# Editing a nanobody against UPF0145 protein CCNA_02462

A tyrosine on a strand, beside helices rich in hydrophobic side chains, marks this site on UPF0145 protein CCNA_02462 from Caulobacter vibrioides.

Target: MLITTTPFIEGRPVQEYKGAIYAQSILGANVVLDLLAAIRDFIGGHSKSYERVLARAREDAMKNLIKEAEKLGANAILAVDLDYNTVGPQGSMMMVSVSGTAVVL

Starting nanobody: QLQLVESGGGLVQAGGSLRLSCTASGSTFAMGWFRQGPGKEREFVAVIYVGGGLTYYVDSVKGRFTISRDNAKNTLYLQMNSLKSEDTAVYYCAAIRLRNGERYDYWGKGTRVTVSS

Folding the sequences together gives this model.
């Protein structure tokens, strides 16, 4: 499965548009609090724990997006976009959303 | 490019109060305050999540400082009460943005707080 943030790949025209696909991942308040606590360490020069939490949320959402593309018979996902939204009671949670266009190249 | 503009620093007597403000030119994931005292390295003070319900403070300021945010104005506040001479520092506004899964850090120029006994 080829994945890109661009709306096309130079030299590889789209043969079939399979449609828009979407997936989400939700980080609970305790995970968001851990992200906040990890910010304090930036003055010390390292952010590995922060990056790992965000990377896992992205990976989970991307796995689901890939499954949606496979269901449509796509071999690529174009125009992939990531978005972060505040959700849940008192705005204490975070939703990671991914979207893209499933295609056959 | 995100710009951060701080204000509210000044000279205050011990036991007094100050309120710092920081206005961001765009949306952020989190904003916070750091400070650098004379001859010391920059240290964390407080941070707030964009949703507003989650905050985190260094132990030395808990119960005296309150971080808050006005999301409509993209403005961060630090209410500093019961100030001590140890709180004398340049206070820096900091912000974090997330774009397509990447993290970007931004810093203000700082505002000076002097606490006299």
């Amino acid at each position: 499965m080829l994945i890109t943030t661009t709306p096309f790949i130079e030299g590889r025209p789209v043969q079939e548009y399979k449609g828009a696909i979407y997936a989400q991942s939700i980080l609970g308040a305790n995970v968001v609090l851990d992200l906040l606590a990890a910010i304090r360490d930036f003055i010390g020069g390292h952010s590995k724990s922060y990056e790992r939490v965000l990377a896992r949320a992205r990976e989970d959402a991307m796995k689901n997006l890939i499954k949606e593309a496979e269901k449509l018979g796509a071999n690529a996902i174009l125009a992939v976009d990531l978005d972060y939204n505040t959700v849940g009671p008192q705005g204490s949670m975070m939703m990671v959303s991914v979207s893209g266009t499933a295609v056959v190249l | 490019q995100l710009q951060l503009v701080e204000s509210g620093g000044g000279l205050v007597q011990a036991g007094g109060s100050l309120r710092l403000s920081c206005t961001a030119s765009g949306s952020t994931f989190a904003m916070g305050w750091f400070r650098q005292g004379p001859g010391k390295e920059r240290e964390f003070v407080a941070v707030i999540y964009v949703g507003g319900g989650l905050t985190y403070y260094v132990d030395s300021v808990k119960g005296r400082f309150t971080i808050s945010r006005d999301n409509a104005k993209n403005t961060l506040y630090l209410q500093m009460n019961s100030l001590k001479s140890e709180d004398t520092a340049v206070y820096y506004c900091a912000a974090i943005r997330l774009r397509n899964g990447e993290r970007y850090d931004y810093w203000g120029k700082g505002t000076r707080v002097t606490v006299s006994s």

Nothing here is measured: all structures and effects on binding are computed. Numbering is sequential along each chain and follows no antibody scheme. Each round edits the best design so far and is compared with it.

## Round 1: V47M

Which label fits V47M: beneficial, detrimental or neutral?

Result: Detrimental, by prediction. Binder V47, at the edge of CDR2, rests against target helix residues L36 and I39. The variant has no reliable pose, but methionine may be too long for this space. Valine stays.

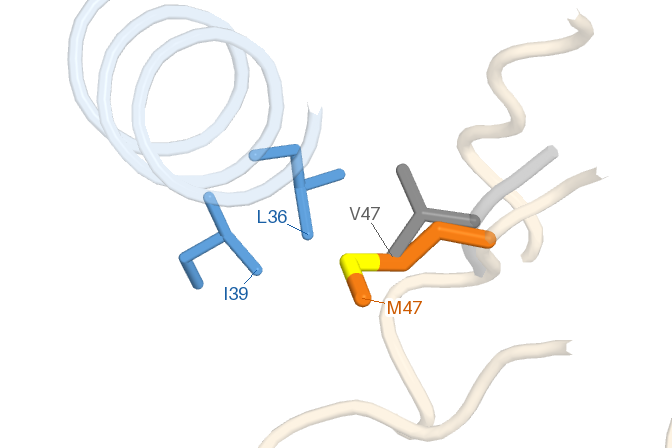
V47M is shown with target L36 and I39, the old side chain in gray, the new in orange and the target residues in blue. These views use one predicted model apiece and draw its polar contacts as dashes; some don't hold up in repeat predictions, and the text doesn't count them.

## Round 2: F29N+L54S

Could F29N+L54S weaken the interaction?

Result: Yes, it is predicted to, and the pair is dropped. Binder F29 in CDR1 touches target L35 and M94, while binder L54 in CDR2 meets target V32, L33 and S92. Lost hydrophobic contact is a plausible cause, though the new pose is uncertain and neither edit is isolated.

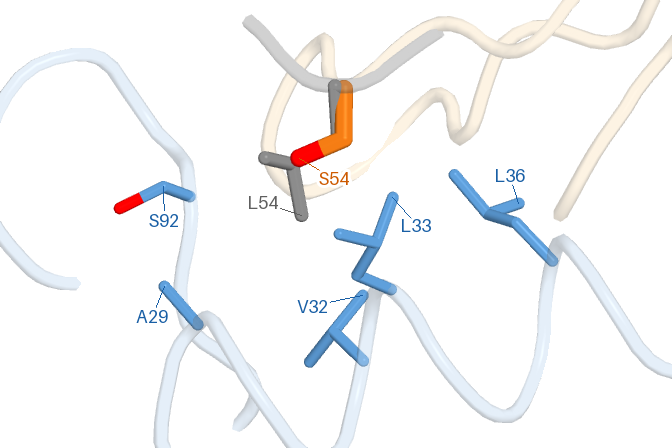
L54S is overlaid on the earlier pose beside target V32, L33 and S92.

## Round 3: I96L+L98I

Does I96L+L98I enhance binding?

Result: No, predicted binding falls. In the binder's CDR3, I96 contacts target I39 and F42, and L98 contacts target L54 and Y84. The variant cannot be placed reliably and is set aside. Both edits preserve size and hydrophobicity, suggesting that branching matters at one or both positions.

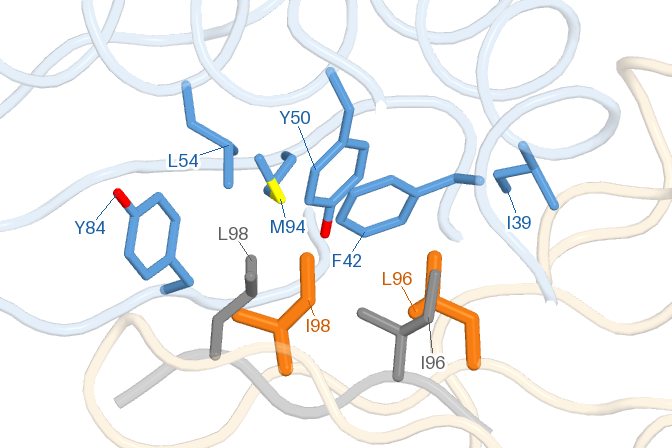
I96L+L98I is shown with target I39, F42, L54 and Y84.

## Round 4: G101T

If we make G101T, do we lose affinity?

Result: No, we gain predicted affinity, and the edit is carried forward. Binder G101 in CDR3 hydrogen-bonds through its backbone to target R58. Threonine lies against that arginine instead, and binder N100 gains a backbone hydrogen bond to target Y84. A branched residue replacing flexible glycine may steady the loop along the target strand.

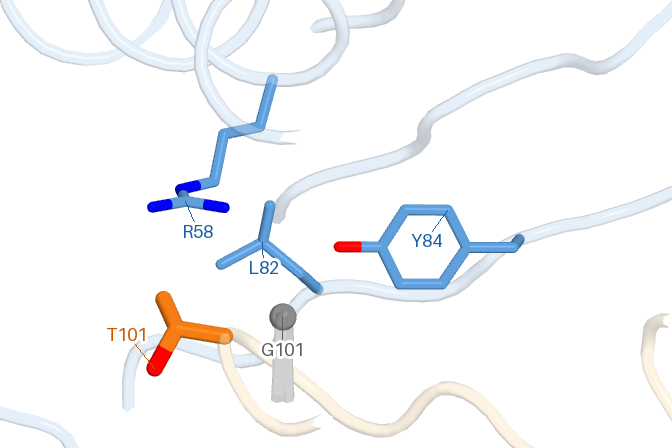
G101T is shown with target R58, L82 and Y84.

## Round 5: L98F+R103K

Is L98F+R103K beneficial, detrimental or neutral?

Result: Strongly detrimental in the prediction, so neither edit stays. Binder L98 sits against target L54 and Y84, and binder R103 against target F42 and Y50. The new contacts are unresolved. Phenylalanine may crowd its site, or lysine may cover the aromatic rings less well than arginine's flat end.

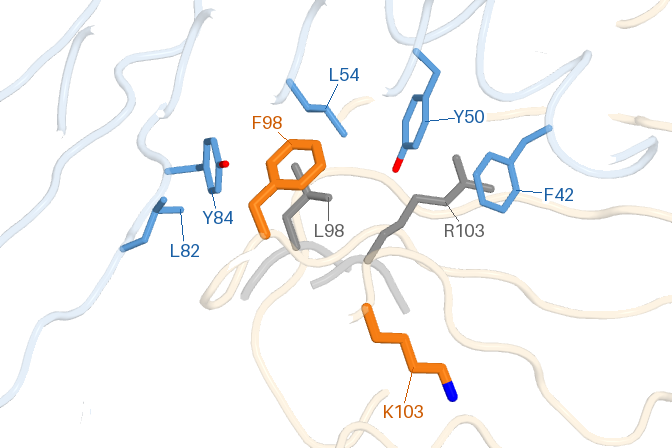
L98F+R103K is shown with target F42, Y50, L54 and Y84.

## Round 6: A30F+L54W

Could A30F+L54W weaken the interaction?

Result: Yes, a large weakening is predicted, and both edits are discarded. Binder A30 only grazes target L36 and I39, while binder L54 now meets target A29, V32 and S92. No dependable pose emerges, perhaps because one or both bulky rings lack room.

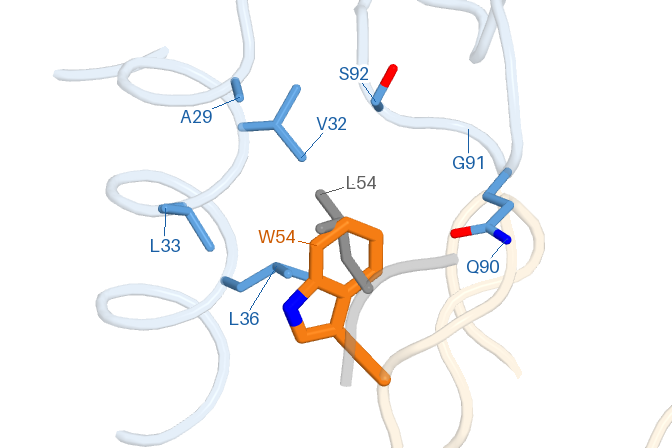
L54W is shown with target A29, V32 and S92.

## Round 7: Y49T+L54S

Does Y49T+L54S enhance binding?

Result: No, modelled binding drops sharply. Binder Y49 in CDR2 nestles among target V32, L36, G91, S92 and M93, hydrogen-bonding to the M93 backbone. Binder L54 shares target V32 and S92 with it. Shrinking both probably leaves this patch underfilled, although the new arrangement is unclear. The pair is rejected.

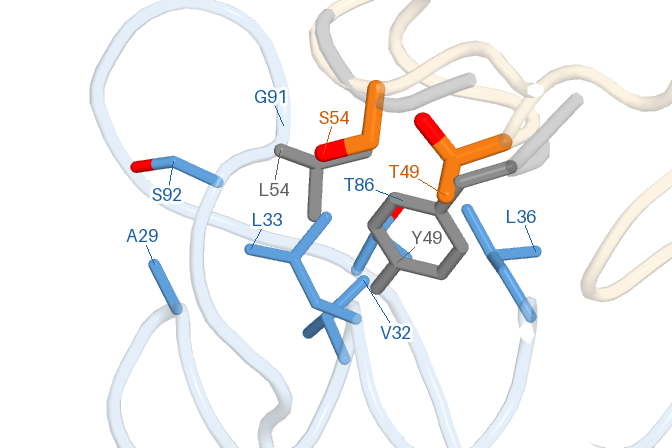
Y49T+L54S is shown with target V32, L36, G91 and S92.

## Round 8: Y49L

If we make Y49L, do we lose affinity?

Result: Yes, predicted affinity falls, so tyrosine stays. Leucine is hydrophobic but lacks tyrosine's reach, ring and hydroxyl. With no trustworthy pose, we can only infer that these help binder Y49 bridge from target V32 and L36 to the M93 backbone.

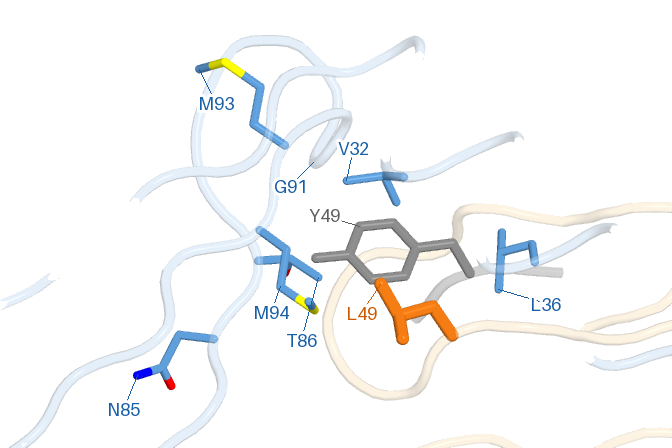
Y49L is shown with target V32, L36 and M93.

## Round 9: Y56D+N100K

Which label fits Y56D+N100K: beneficial, detrimental or neutral?

Result: Detrimental, as computed, and the pair is dropped. Binder Y56, just past CDR2, touches target A37 and R40 and hydrogen-bonds to R40; aspartate trades this for a salt bridge to R40. Binder N100K exchanges a hydrogen bond to the target L82 backbone for a salt bridge to target D81. Binder T101 also loses contact with target R58. The charge pairs apparently fail to repay these losses.

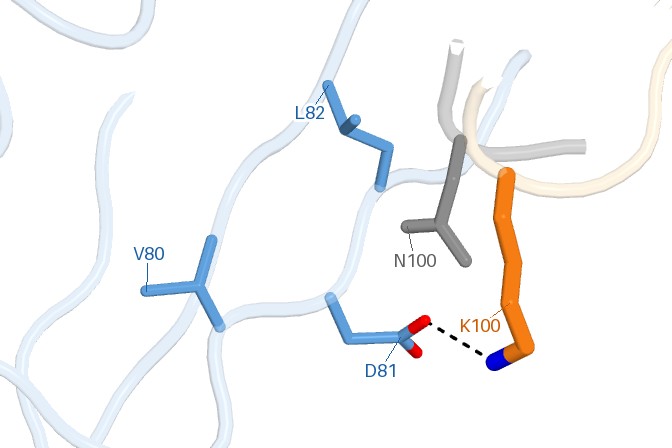
N100K is shown with target V80, D81 and L82.

## Round 10: Y49N+L98D

Could Y49N+L98D weaken the interaction?

Result: Yes, it is expected to weaken it greatly, and neither edit is kept. The binder gives up its ring beside target V32 and L36 and its leucine against target L54 and Y84. The resulting pose is uncertain, but burying polar or charged groups there would probably be costly.

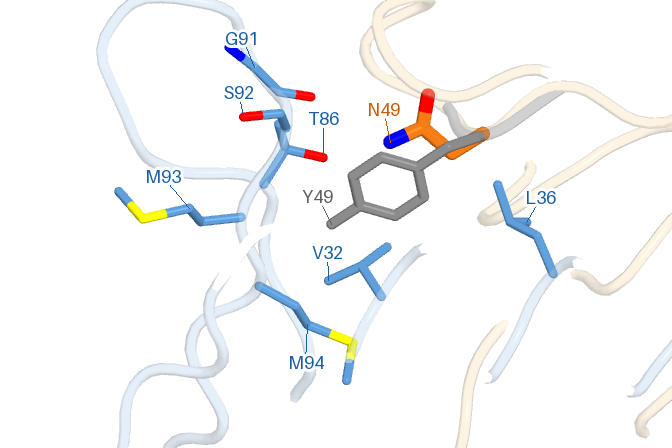
Y49N is overlaid on the earlier pose beside target V32, L36 and M93.

## Round 11: G51L

Does G51L enhance binding?

Result: No, it greatly reduces predicted binding, so glycine remains. Binder G51 in CDR2 merely brushes target T86, Q90 and G91, and the variant cannot be positioned with confidence. Such light contacts do not explain the loss; the loop may need glycine's small size or backbone freedom.

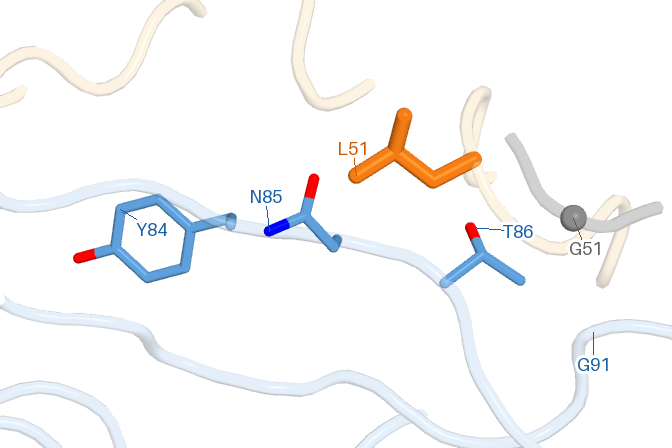
G51L is shown with target Y84, N85, T86 and G91.

## Round 12: Y49T+N100G

If we make Y49T+N100G, do we lose affinity?

Result: Yes, computed affinity falls steeply, and the pair is discarded. The replaced binder side chains hydrogen-bond to the target backbone, Y49 at M93 and N100 at L82. The new contacts are unknown. Round 8 makes the missing tyrosine a suspect, without settling glycine's part.

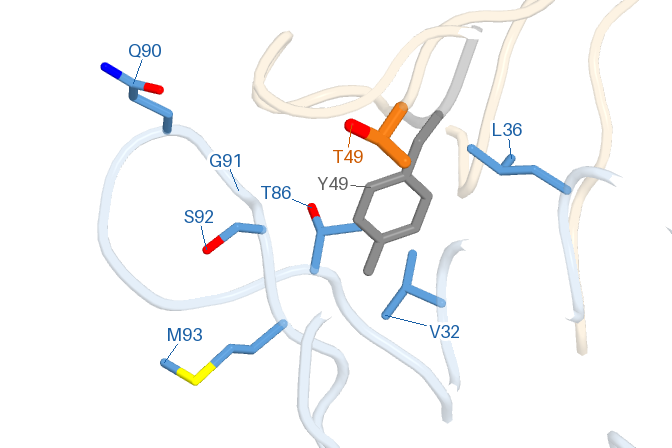
Y49T is shown with target V32, L36, S92 and M93.

## Round 13: F29N+N100G

Is F29N+N100G beneficial, detrimental or neutral?

Result: Beneficial, by prediction, and both edits are carried forward. Binder position 29 trades contact with target L35 and M94 for a hydrogen bond to the target Y84 backbone. Binder G100 holds target L82 backbone to backbone and keeps the bond to Y84. Binder Y49 gains contact with target T86 and M94. Neither edit earns sole credit, but the losses in rounds 2 and 12 may owe more to their partner edits.

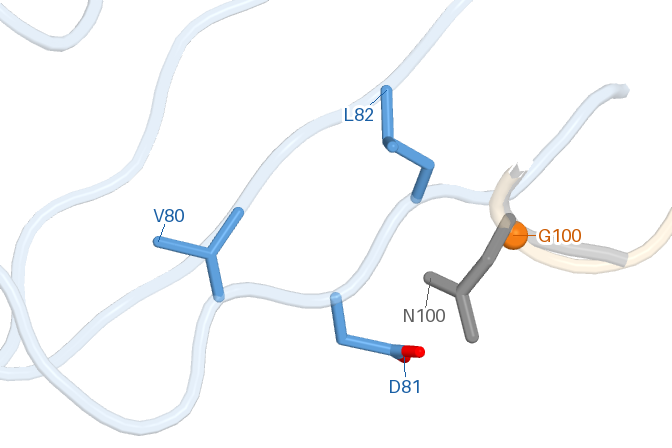
N100G is shown with target V80, D81 and L82.

## Round 14: G100N+R103F

Does G100N+R103F enhance binding?

Result: Yes, it enhances predicted binding and becomes the best design so far. Restored binder N100 keeps the backbone bonds and adds its side-chain bond to target L82. Binder R103 touches target F42, H46 and Y50, whereas F103 meets target I39, F42, Y50 and L54. A nonpolar ring plausibly suits this greasy patch, though either edit could drive the gain.

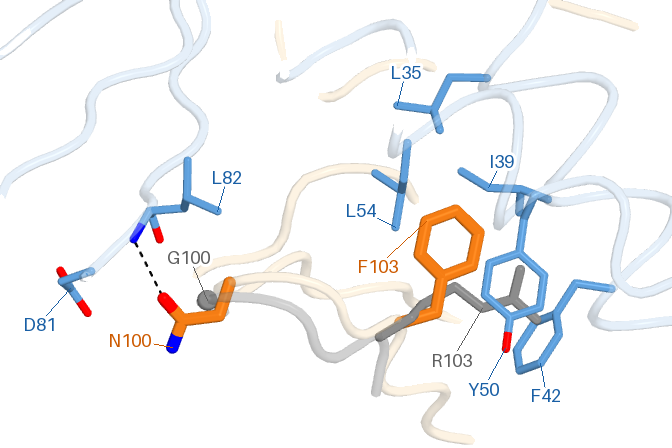
G100N+R103F is shown with target I39, F42, Y50, L54 and L82.

## Round 15: V47D+R99L

Could V47D+R99L weaken the interaction?

Result: Yes, severely, according to the prediction, and the pair is rejected. Binder V47 touches target L36, and binder R99 forms a salt bridge with target D81. No convincing pose is found. Placing a charge against the hydrophobic helix, removing the salt bridge, or both could be responsible.

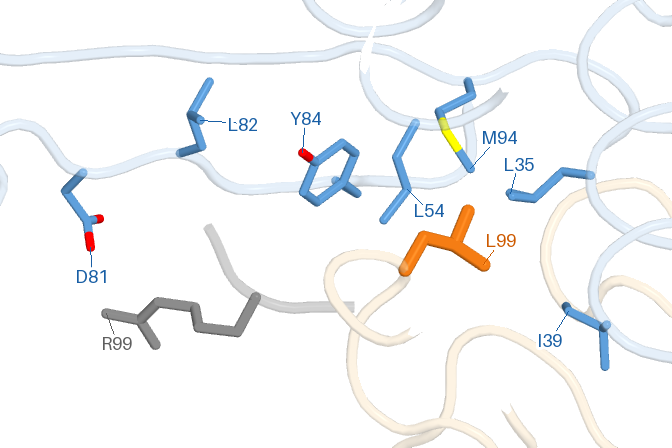
R99L is overlaid on the earlier pose beside target D81, L82 and Y84.

## Round 16: I96F

If we make I96F, do we lose affinity?

Result: No, predicted affinity rises, and the edit is kept. Binder I96 touches target I39, F42 and I43, while F96 touches only I39. Elsewhere, binder R42 gains contact with target I43, binder V47 reaches target I39, and the binder V50 backbone hydrogen-bonds to target T86. Binder Y49 loses target S92. The ring may help by reseating the wider interface.

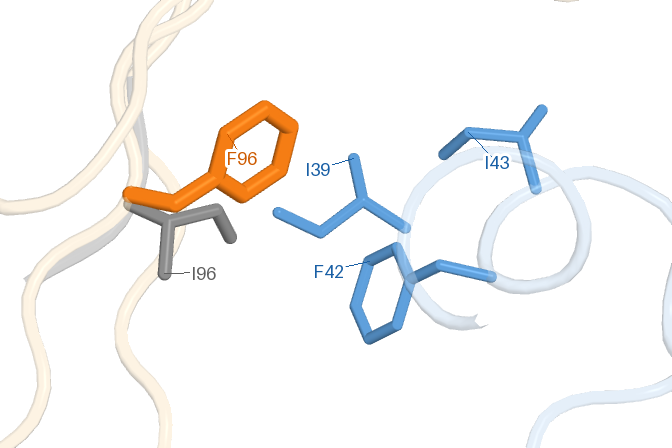
I96F is shown with target I39, F42 and I43.

## The resulting design

The best design overall carries F29N+I96F+G101T+R103F. It is predicted to bind far better than the start, with a confidently modelled interface.

Final sequence: QLQLVESGGGLVQAGGSLRLSCTASGSTNAMGWFRQGPGKEREFVAVIYVGGGLTYYVDSVKGRFTISRDNAKNTLYLQMNSLKSEDTAVYYCAAFRLRNTEFYDYWGKGTRVTVSS

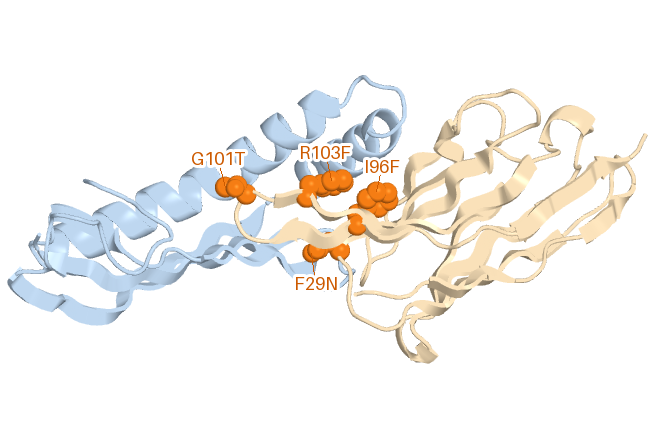
The whole complex shows the target in pale blue and the binder in pale orange, with side chains that differ from the start as orange spheres.

## What this target wants

Against the target's helices, the predictions favor hydrophobic side chains of particular shapes: compact valine at binder position 47, leucine at 54 and 98, and phenylalanine at 96 and 103. Binder Y49 bridges helix and strand, and every variant replacing it fares worse. The unedited binder residues F34, F44 and W107 cover target R40 and I43.

Along the target's strands, the favored designs offer hydrogen bonds from binder N29 and N100 and a salt bridge from R99. Binder T101 and Y56 lie against target R58 and R40, respectively. Only binder positions 47, 49, 51, 96 and 101 are edited alone, so the other preferences are less certain.

The predictions argue against added bulk at binder positions 30, 51 and 54, acidic residues at 47 and 98, and giving up close packing and hydrogen bonds for new salt bridges.